Redesigning a minibinder against a MarR family regulator

The starting design is an 88-residue helical minibinder, and the prediction cannot place it with any confidence on its target, a MarR family transcriptional regulator from Hyphomicrobiales. Every structure and every effect on binding here is computed, with nothing measured.

Target sequence: MRALSTRLAVQLRLDLTLHSILNVHMRDETPGSRLRQFGMMAVLIELAANGTPLTVSAVTTMTGMTRGAAELILESLEERGLIRHHWTRNSIGRGKARTYEFTV

Starting binder: DDEKEFRIMFAAVFKAFLGAADDAAKPVASSGNKKLLKEVKKAFKKLFKIFKKAEKIFKGKGSDDDLLDLLEDVQKLNRQLLRIENNQ

The predicted pose of the binder on its target:
């Protein structure tokens, strides 16, 4: 039995995301913001499936959205408790960058 | 502007669910289990209905209620796919 296949993990993560978005209302959220948050989770899941570190740069490269727009959505997901970040060395070894990870 | 962002985000959602439905379909189709195959066909039908609804919303700036309904439909589809997976 595959107790936690990659695909099953994705489906469970998406279910928890939808449950949070539908049932836990953060201050001043709109349905459009919730849809963007759900979409961002799907983007992060795809990056993770490809083995790509979950960074703002990876998101902007995949989606073509601006860095500011991506950061706002990621901050909302962090506030909601669906992701968290840690600091890693950037790809050139100079300075630090946020790398996200799923909490669930 | 906002429409483009919604389309990009929902394309990622659609890709994830299409993959999940396809992965569920393969062992069911080879098993000969007609009851589960019917459930898989319903899941694909639901997926495409959801995407058709999303397109309508993106073109006309859907209401808050339409967006919430869309998210609820996606949740129901995901739970349907989980049930199909658990019944194999």
């Amino acid at each position: 039995m595959r107790a936690l296949s990659t695909r099953l993990a994705v489906q469970l993560r998406l279910d928890l995301t939808l449950h949070s978005i539908l049932n836990v209302h953060m201050r001043d959220e709109t349905p459009g913001s919730r849809l963007r948050q759900f979409g961002m989770m799907a983007v992060l899941i795809e990056l993770a499936a490809n083995g790509t570190p979950l960074t703002v740069s990876a998101v902007t490269t995949m989606t073509g959205m601006t860095r500011g727009a991506a950061e706002l959505i990621l901050e909302s997901l962090e506030e909601r408790g669906l992701i968290r970040h840690h600091w890693t060395r950037n790809s050139i070894g100079r300075g630090k960058a946020r790398t996200y990870e799923f909490t669930v | 502007d906002d429409e483009k962002e919604f389309r990009i985000m929902f394309a990622a959602v659609f890709k994830a669910f299409l993959g999940a439905a396809d992965d569920a379909a393969k062992p069911v189709a080879s098993s000969g289990n007609k009851k589960l195959l019917k459930e898989v066909k319903k899941a694909f039908k639901k997926l495409f209905k959801i995407f058709k609804k999303a397109e309508k919303i993106f073109k006309g700036k859907g209401s808050d209620d339409d967006l919430l309904d869309l998210l609820e439909d996606v949740q129901k589809l995901n739970r349907q796919l989980l049930r199909i997976e658990n019944n194999q």

Each trial changes the binder, beginning from the best design so far, which I call the parent.

In trial 1, D23S is set against the parent, and its predicted binding is about the same. The serine, in helix 1, lies against target R7, but trading an acid for a small neutral side chain brings no clear benefit and is not kept.

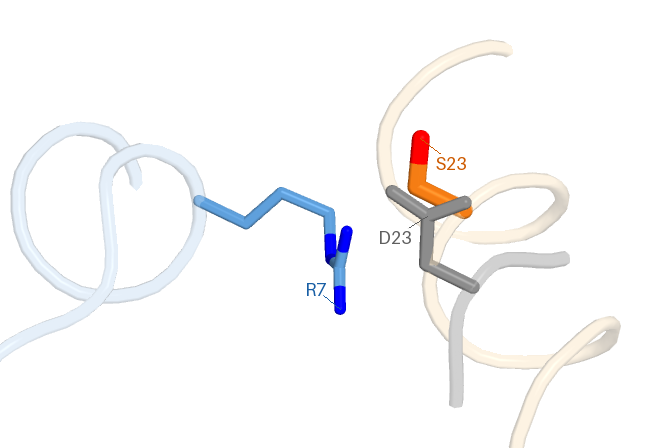
D23S beside target R7, with the old side chain gray, the new one orange and target residues blue. In every panel, a dashed line is a polar contact in that particular model; the description keeps to bonds found in a majority of the models.

Trial 2 is D2M, F58M, R79N and L81Y versus the parent: they are predicted to bind about equally. Binder M2 touches target A69 and L72, M58 meets target L35 and R36, and N79 hydrogen-bonds to target Q11, while Y81 finds no lasting partner. Plausible contacts need not add up to a gain, and the starting design stays.

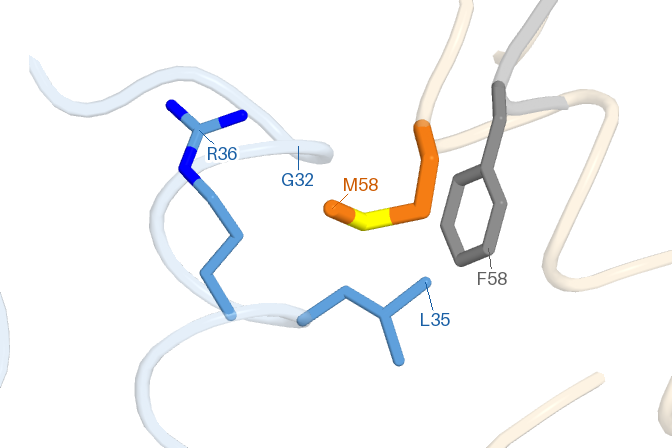
F58M near target G32, L35 and R36, with the old binder overlaid on the new pose.

Trial 3, with D2E, A20L, A24E and L71P, is flagged as probably looser in the prediction. Like the parent, it has no reliable placement. Proline may disrupt helix 3, but there are no contacts to explain the result.

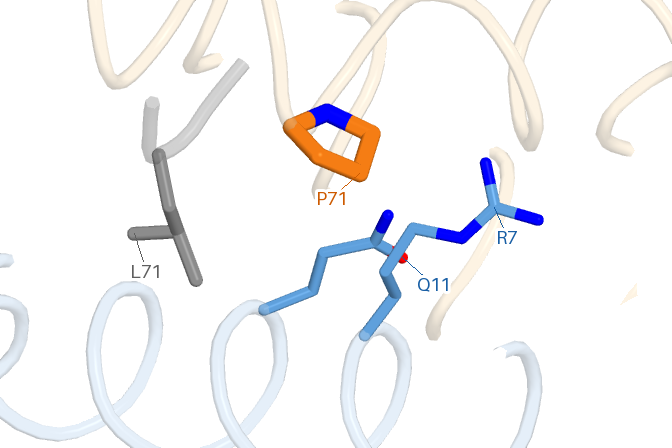
L71P with target R7 and Q11, the old binder overlaid on the new pose.

In trial 4, D2Y and D23Y make a weaker predicted binder. Two acids in helix 1 become large aromatics, and the docking remains too uncertain to say why that hurts.

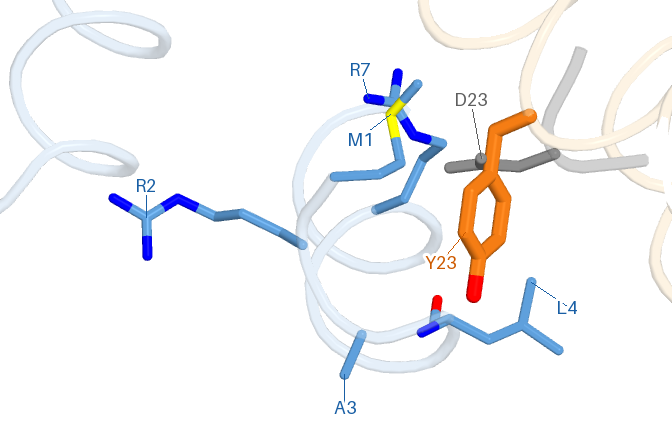
D23Y with target M1, R2, A3, L4 and R7.

For trial 5, combining F6N, M9S, A12I and L71W, predicted binding decreases. Helix 1 loses two large hydrophobic side chains while positions 12 and 71 gain bulk. Neither design settles on the target, so the cause stays open.

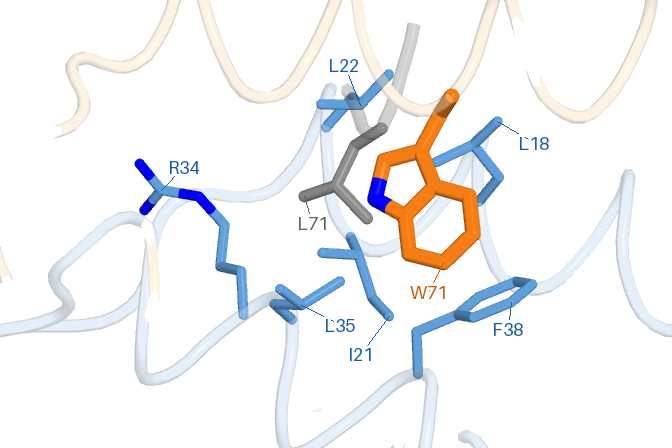
L71W among target L18, I21, L22, R34, L35 and F38.

Trial 6 sets L67Q against the parent, and its computed binding is far superior. The binder now has a definite position, with Q67 in helix 3 resting on target P31 and L35 and hydrogen-bonding to the backbone of target G32. Leucine cannot make that bond, which may help settle this particular sequence without being a general requirement. L67Q is carried forward.

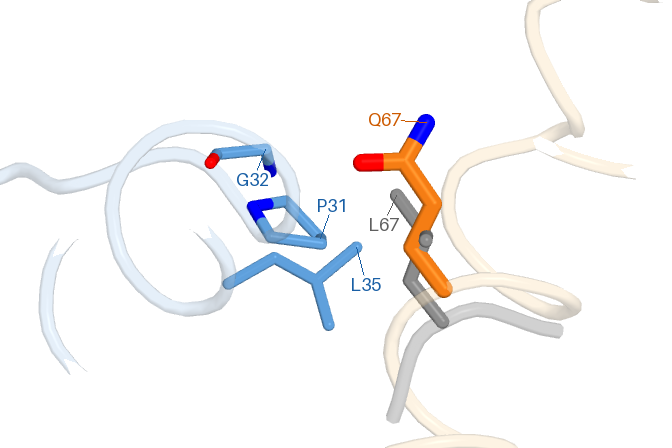
L67Q beside target P31, G32 and L35.

So, trial 7, with M9L, G19W, D23Q and Q75F, versus the new parent: the variant is predicted to bind more weakly. Binder position 9 keeps target R36, G39 and M40 but trades V43 for M65. Q23 still touches target R7 but loses the aspartate's salt bridge, W19 reaches target R7 and V10, and F75 covers target L18 and L22 as glutamine did. Binder L71 also loses target F38. The losses may outweigh the added packing, though no single change can be blamed.

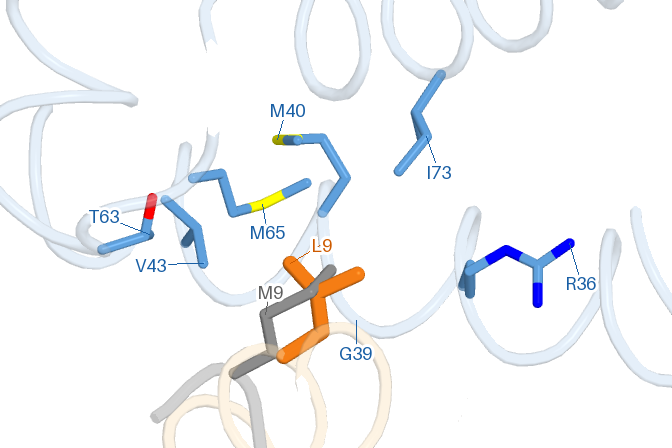
M9L among target R36, G39, M40, V43 and M65.

Trial 8 brings V13M, A16S, E72S and R79S, flagged as likely much looser in the model. In the parent, V13 sits on target F38 and A42, A16 grazes target L14, E72 leans on target L22, and R79 forms a salt bridge with target D15. The variant has no dependable placement, perhaps because it gives up that charge pair while disturbing the packing of two helices.

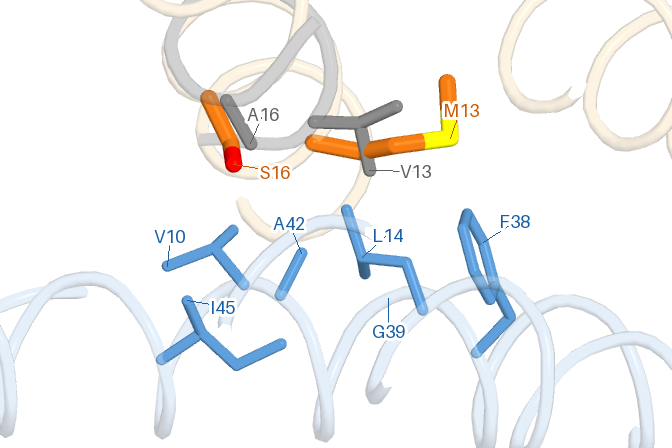
V13M and A16S with target V10, L14, F38, G39, A42 and I45.

In trial 9, M9S with Q67L is a much weaker predicted binder. Serine is too short to span target R36, G39, M40 and V43 as methionine does, and leucine gives up the hydrogen bond to target G32. The docking becomes uncertain again, and the two effects cannot be separated.

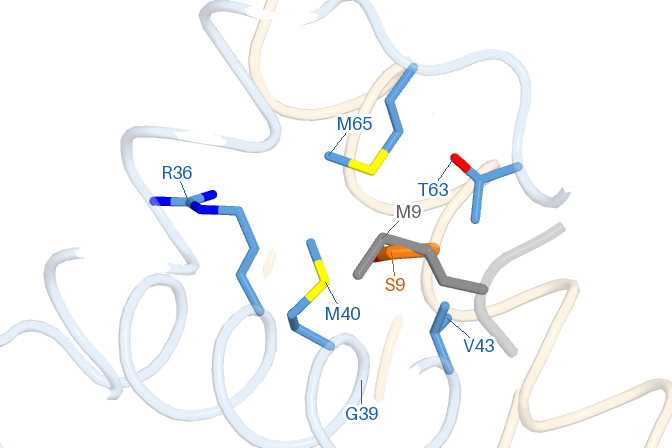
M9S facing target R36, G39, M40, V43, T63 and M65.

For trial 10, F6L, predicted binding increases. Both side chains lie against target R36, while binder M9 loses target M40 and binder L70 loses target L35, so the contacts do not explain the gain. The smaller leucine may simply fit more comfortably. F6L joins L67Q in the parent.

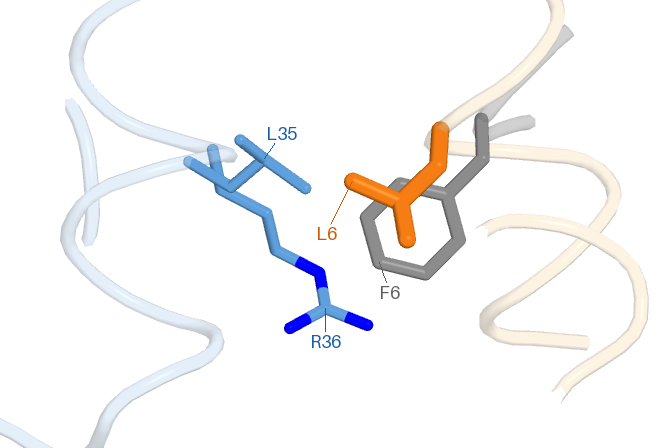
F6L beside target L35 and R36.

Trial 11 compares V13L, A20D, D64N and L81I with that parent, and modelled binding is far inferior. In the parent, V13 touches target F38 and A42, D64 meets target P31, and A20 and, faintly, L81 touch target Q11. The variant cannot be placed reliably. Putting a charge where a small alanine packs is one possible cause.

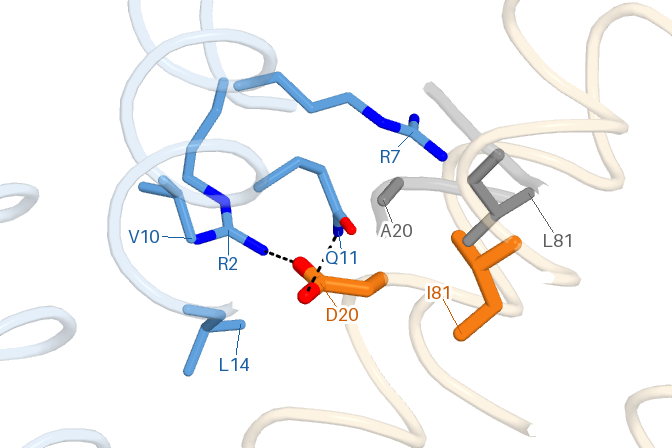
A20D and L81I with target R2, R7, V10, Q11 and L14.

Trial 12 is F10I and E72R versus the parent: the variant is expected to bind more weakly. Binder F10 reaches target L35, whereas isoleucine holds no consistent contact, and R72 keeps the glutamate's packing on target L22. Nearby contacts shift as well. Losing the ring's reach is a reasonable suspect, though F10I is not tested alone.

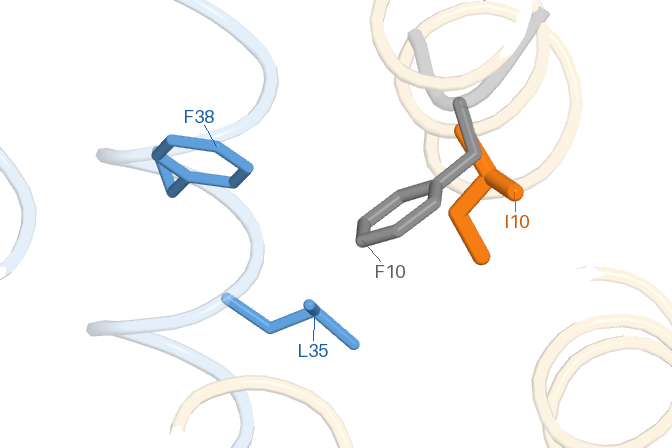
F10I near target L35 and F38.

Trial 13, with D2M, I57V, E72T and V74P, is flagged as probably far looser in the prediction. It removes the salt bridge from binder D2 to target R36 and puts proline where V74 meets target F38. Proline lacks the backbone NH a helix needs, so a distorted helix 3 could be why no clear docking survives.

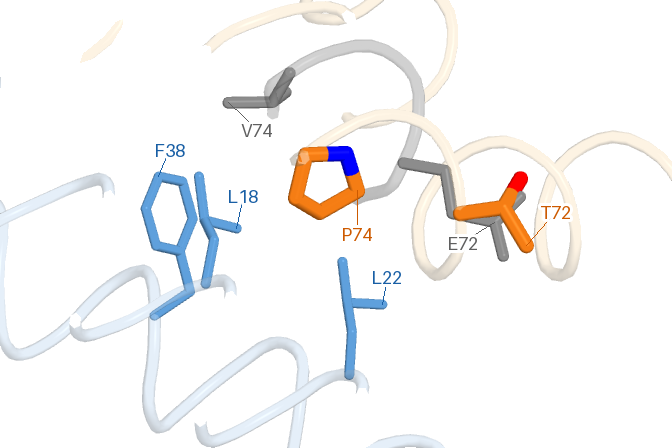
V74P and E72T with target L18, L22 and F38, the variant overlaid on the earlier design's pose.

In trial 14, Q75V is a much weaker binder by prediction. Both residues touch target L18 and L22. Binder E72 loses target L22, while binder L71 gains it and other contacts appear, so the contacts offer no clear explanation. Valine is shorter, beta-branched and less suited to a helix, any of which might matter.

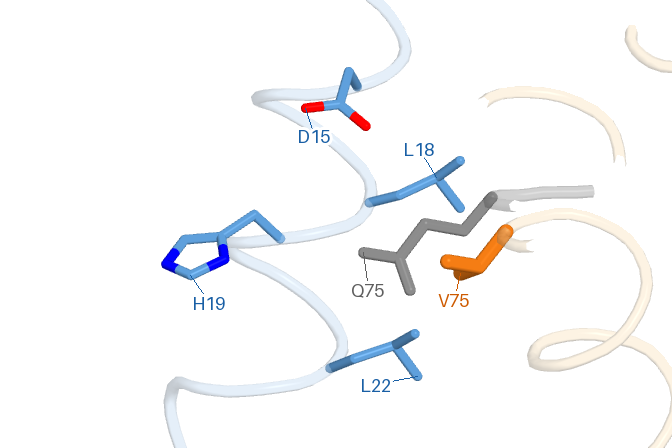
Q75V among target D15, L18, H19 and L22.

For trial 15, D2A with L71V, computed binding drops sharply, and the binder's position becomes unclear. Alanine cannot keep the salt bridge to target R36. Binder L71 sits among target L18, R34, L35 and F38, a largely hydrophobic pocket that valine probably underfills. Either loss could contribute.

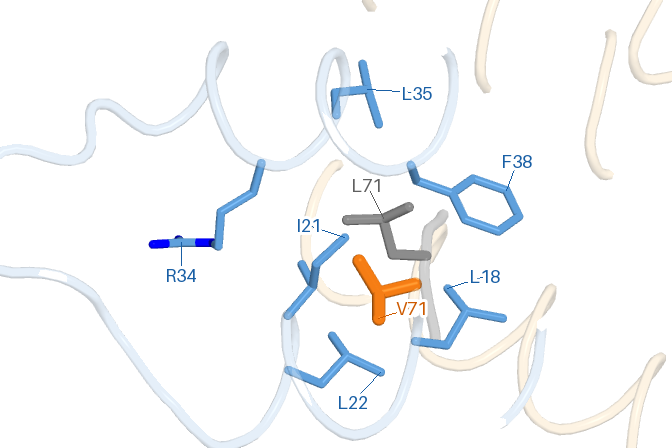
L71V with target L18, L22, R34, L35 and F38, the variant overlaid on the earlier design's pose.

Trial 16 sets N78L against the parent, and its predicted binding is far inferior. The asparagine hydrogen-bonds to the backbone of target Q11. Leucine touches target Q11, L14 and D15 but cannot make that bond. Since this change stands alone, it suggests that a well-placed polar group is worth more here than extra hydrophobic contact.

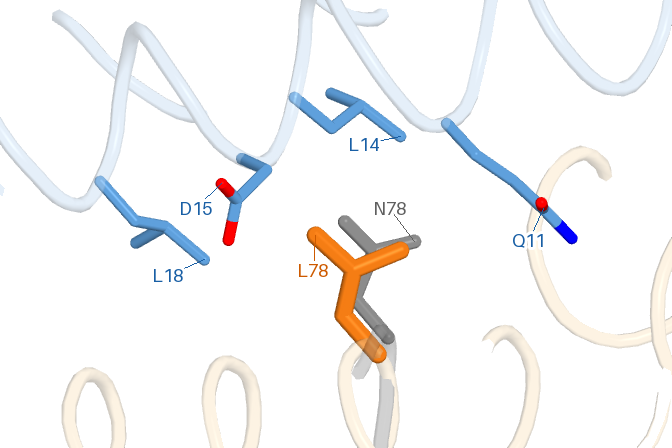
N78L beside target Q11, L14, D15 and L18.

So, trial 17, M9E versus the parent: the variant is predicted to bind far more weakly. Methionine lies across target R36, G39, V43 and M65, while the glutamate variant finds no settled position. Even with an arginine nearby, burying a charge on this mostly nonpolar patch is probably too costly.

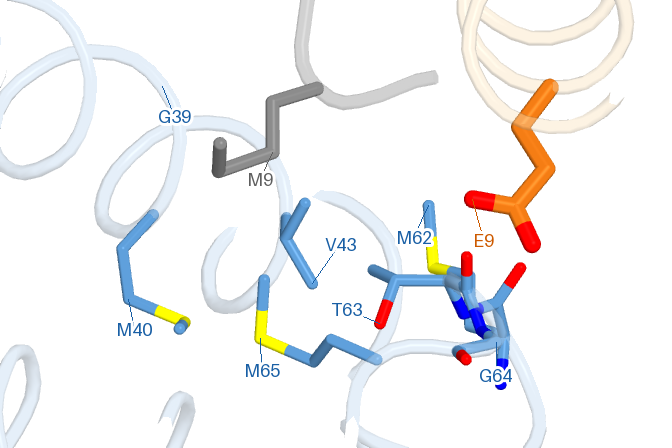
M9E near target G39, M40, V43 and M65, the variant overlaid on the earlier design's pose.

Trial 18 pairs V13I with E72R, flagged as probably tighter in the model. Binder position 13 keeps target F38 and trades A42 for G39, while position 72 stays on target L22. Other contacts rearrange, with binder L6 gaining target G32 and binder M9 losing target V43. E72R also appears in the weaker variant of trial 12, which hints that isoleucine's extra carbon helps, without isolating it. Both changes are carried forward.

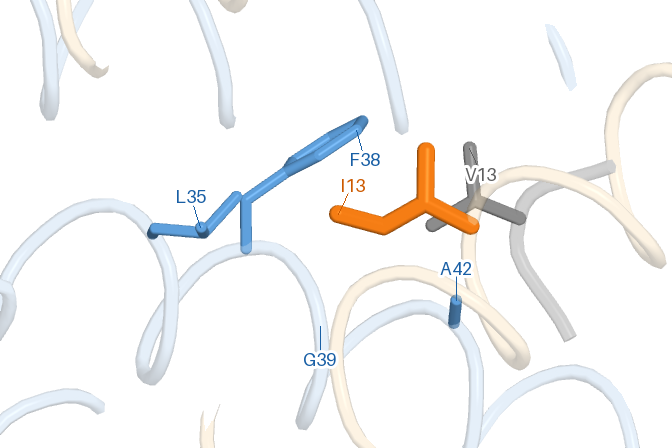
V13I among target L35, F38, G39 and A42.

In trial 19, E5N, A16L, Q67L and L82I make a stronger predicted binder. Where A16 only brushes target A42, leucine reaches target L14, A42 and I45, plausibly filling a hydrophobic gap, though the four changes share the credit. N5 keeps target M65 but loses the salt bridge to target R36, and I82 retains target Q11 and L12. In this parent Q67 only grazes target G32 and L35, which may be why a return to leucine, now against target P31, is tolerated. All four changes are kept.

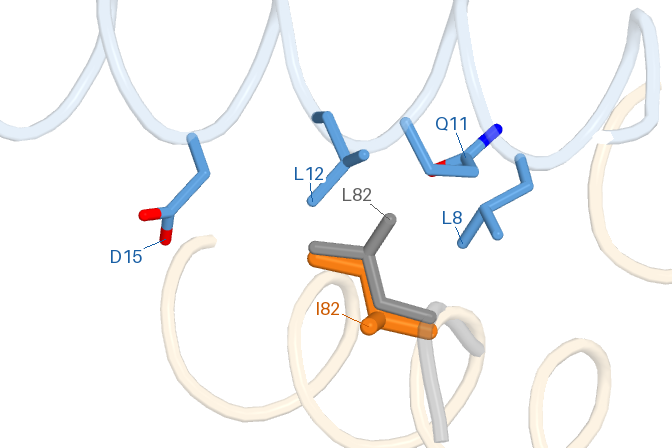
L82I beside target L8, Q11, L12 and D15.

That variant is the best overall, with a confidently modelled interface and far better predicted binding than the start. Its net changes are E5N, F6L, V13I, A16L, E72R and L82I.

Final binder: DDEKNLRIMFAAIFKLFLGAADDAAKPVASSGNKKLLKEVKKAFKKLFKIFKKAEKIFKGKGSDDDLLDLLRDVQKLNRQLIRIENNQ

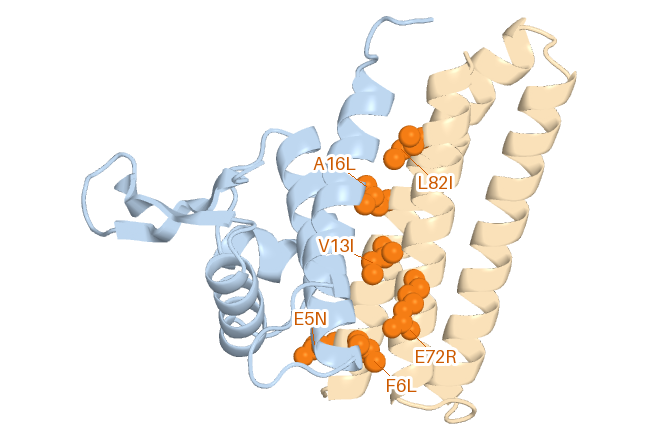
The final complex, with the target pale blue, the binder pale orange and side chains that differ from the start as orange spheres.

The predictions favor a binder that presents hydrophobic side chains from helices 1 and 3. On helix 1, that means leucine at 6 against target G32, L35 and R36, methionine at 9 across target R36, G39, M40 and M65, isoleucine at 13 on target L35, F38 and G39, and leucine at 16 by target L14, A42 and I45. On helix 3, L71 occupies the pocket formed by target L22, R34, L35 and F38, with V74 on target L18 and I82 on target Q11 and L12.

Around that core, they favor polar residues: binder N78 bonding to the backbone of target Q11, Q75 lying on target L22, and salt bridges from binder K15, R79 and E85 to target E46, D15 and R7, respectively. Glutamine at 67 helps the starting sequence but is dispensable in the final one. The clearest things to avoid are an acid at 9, valine at 75 and leucine at 78. Prolines in helix 3 and smaller side chains at 10 or 71 also look unfavorable, though that evidence comes only from combined changes.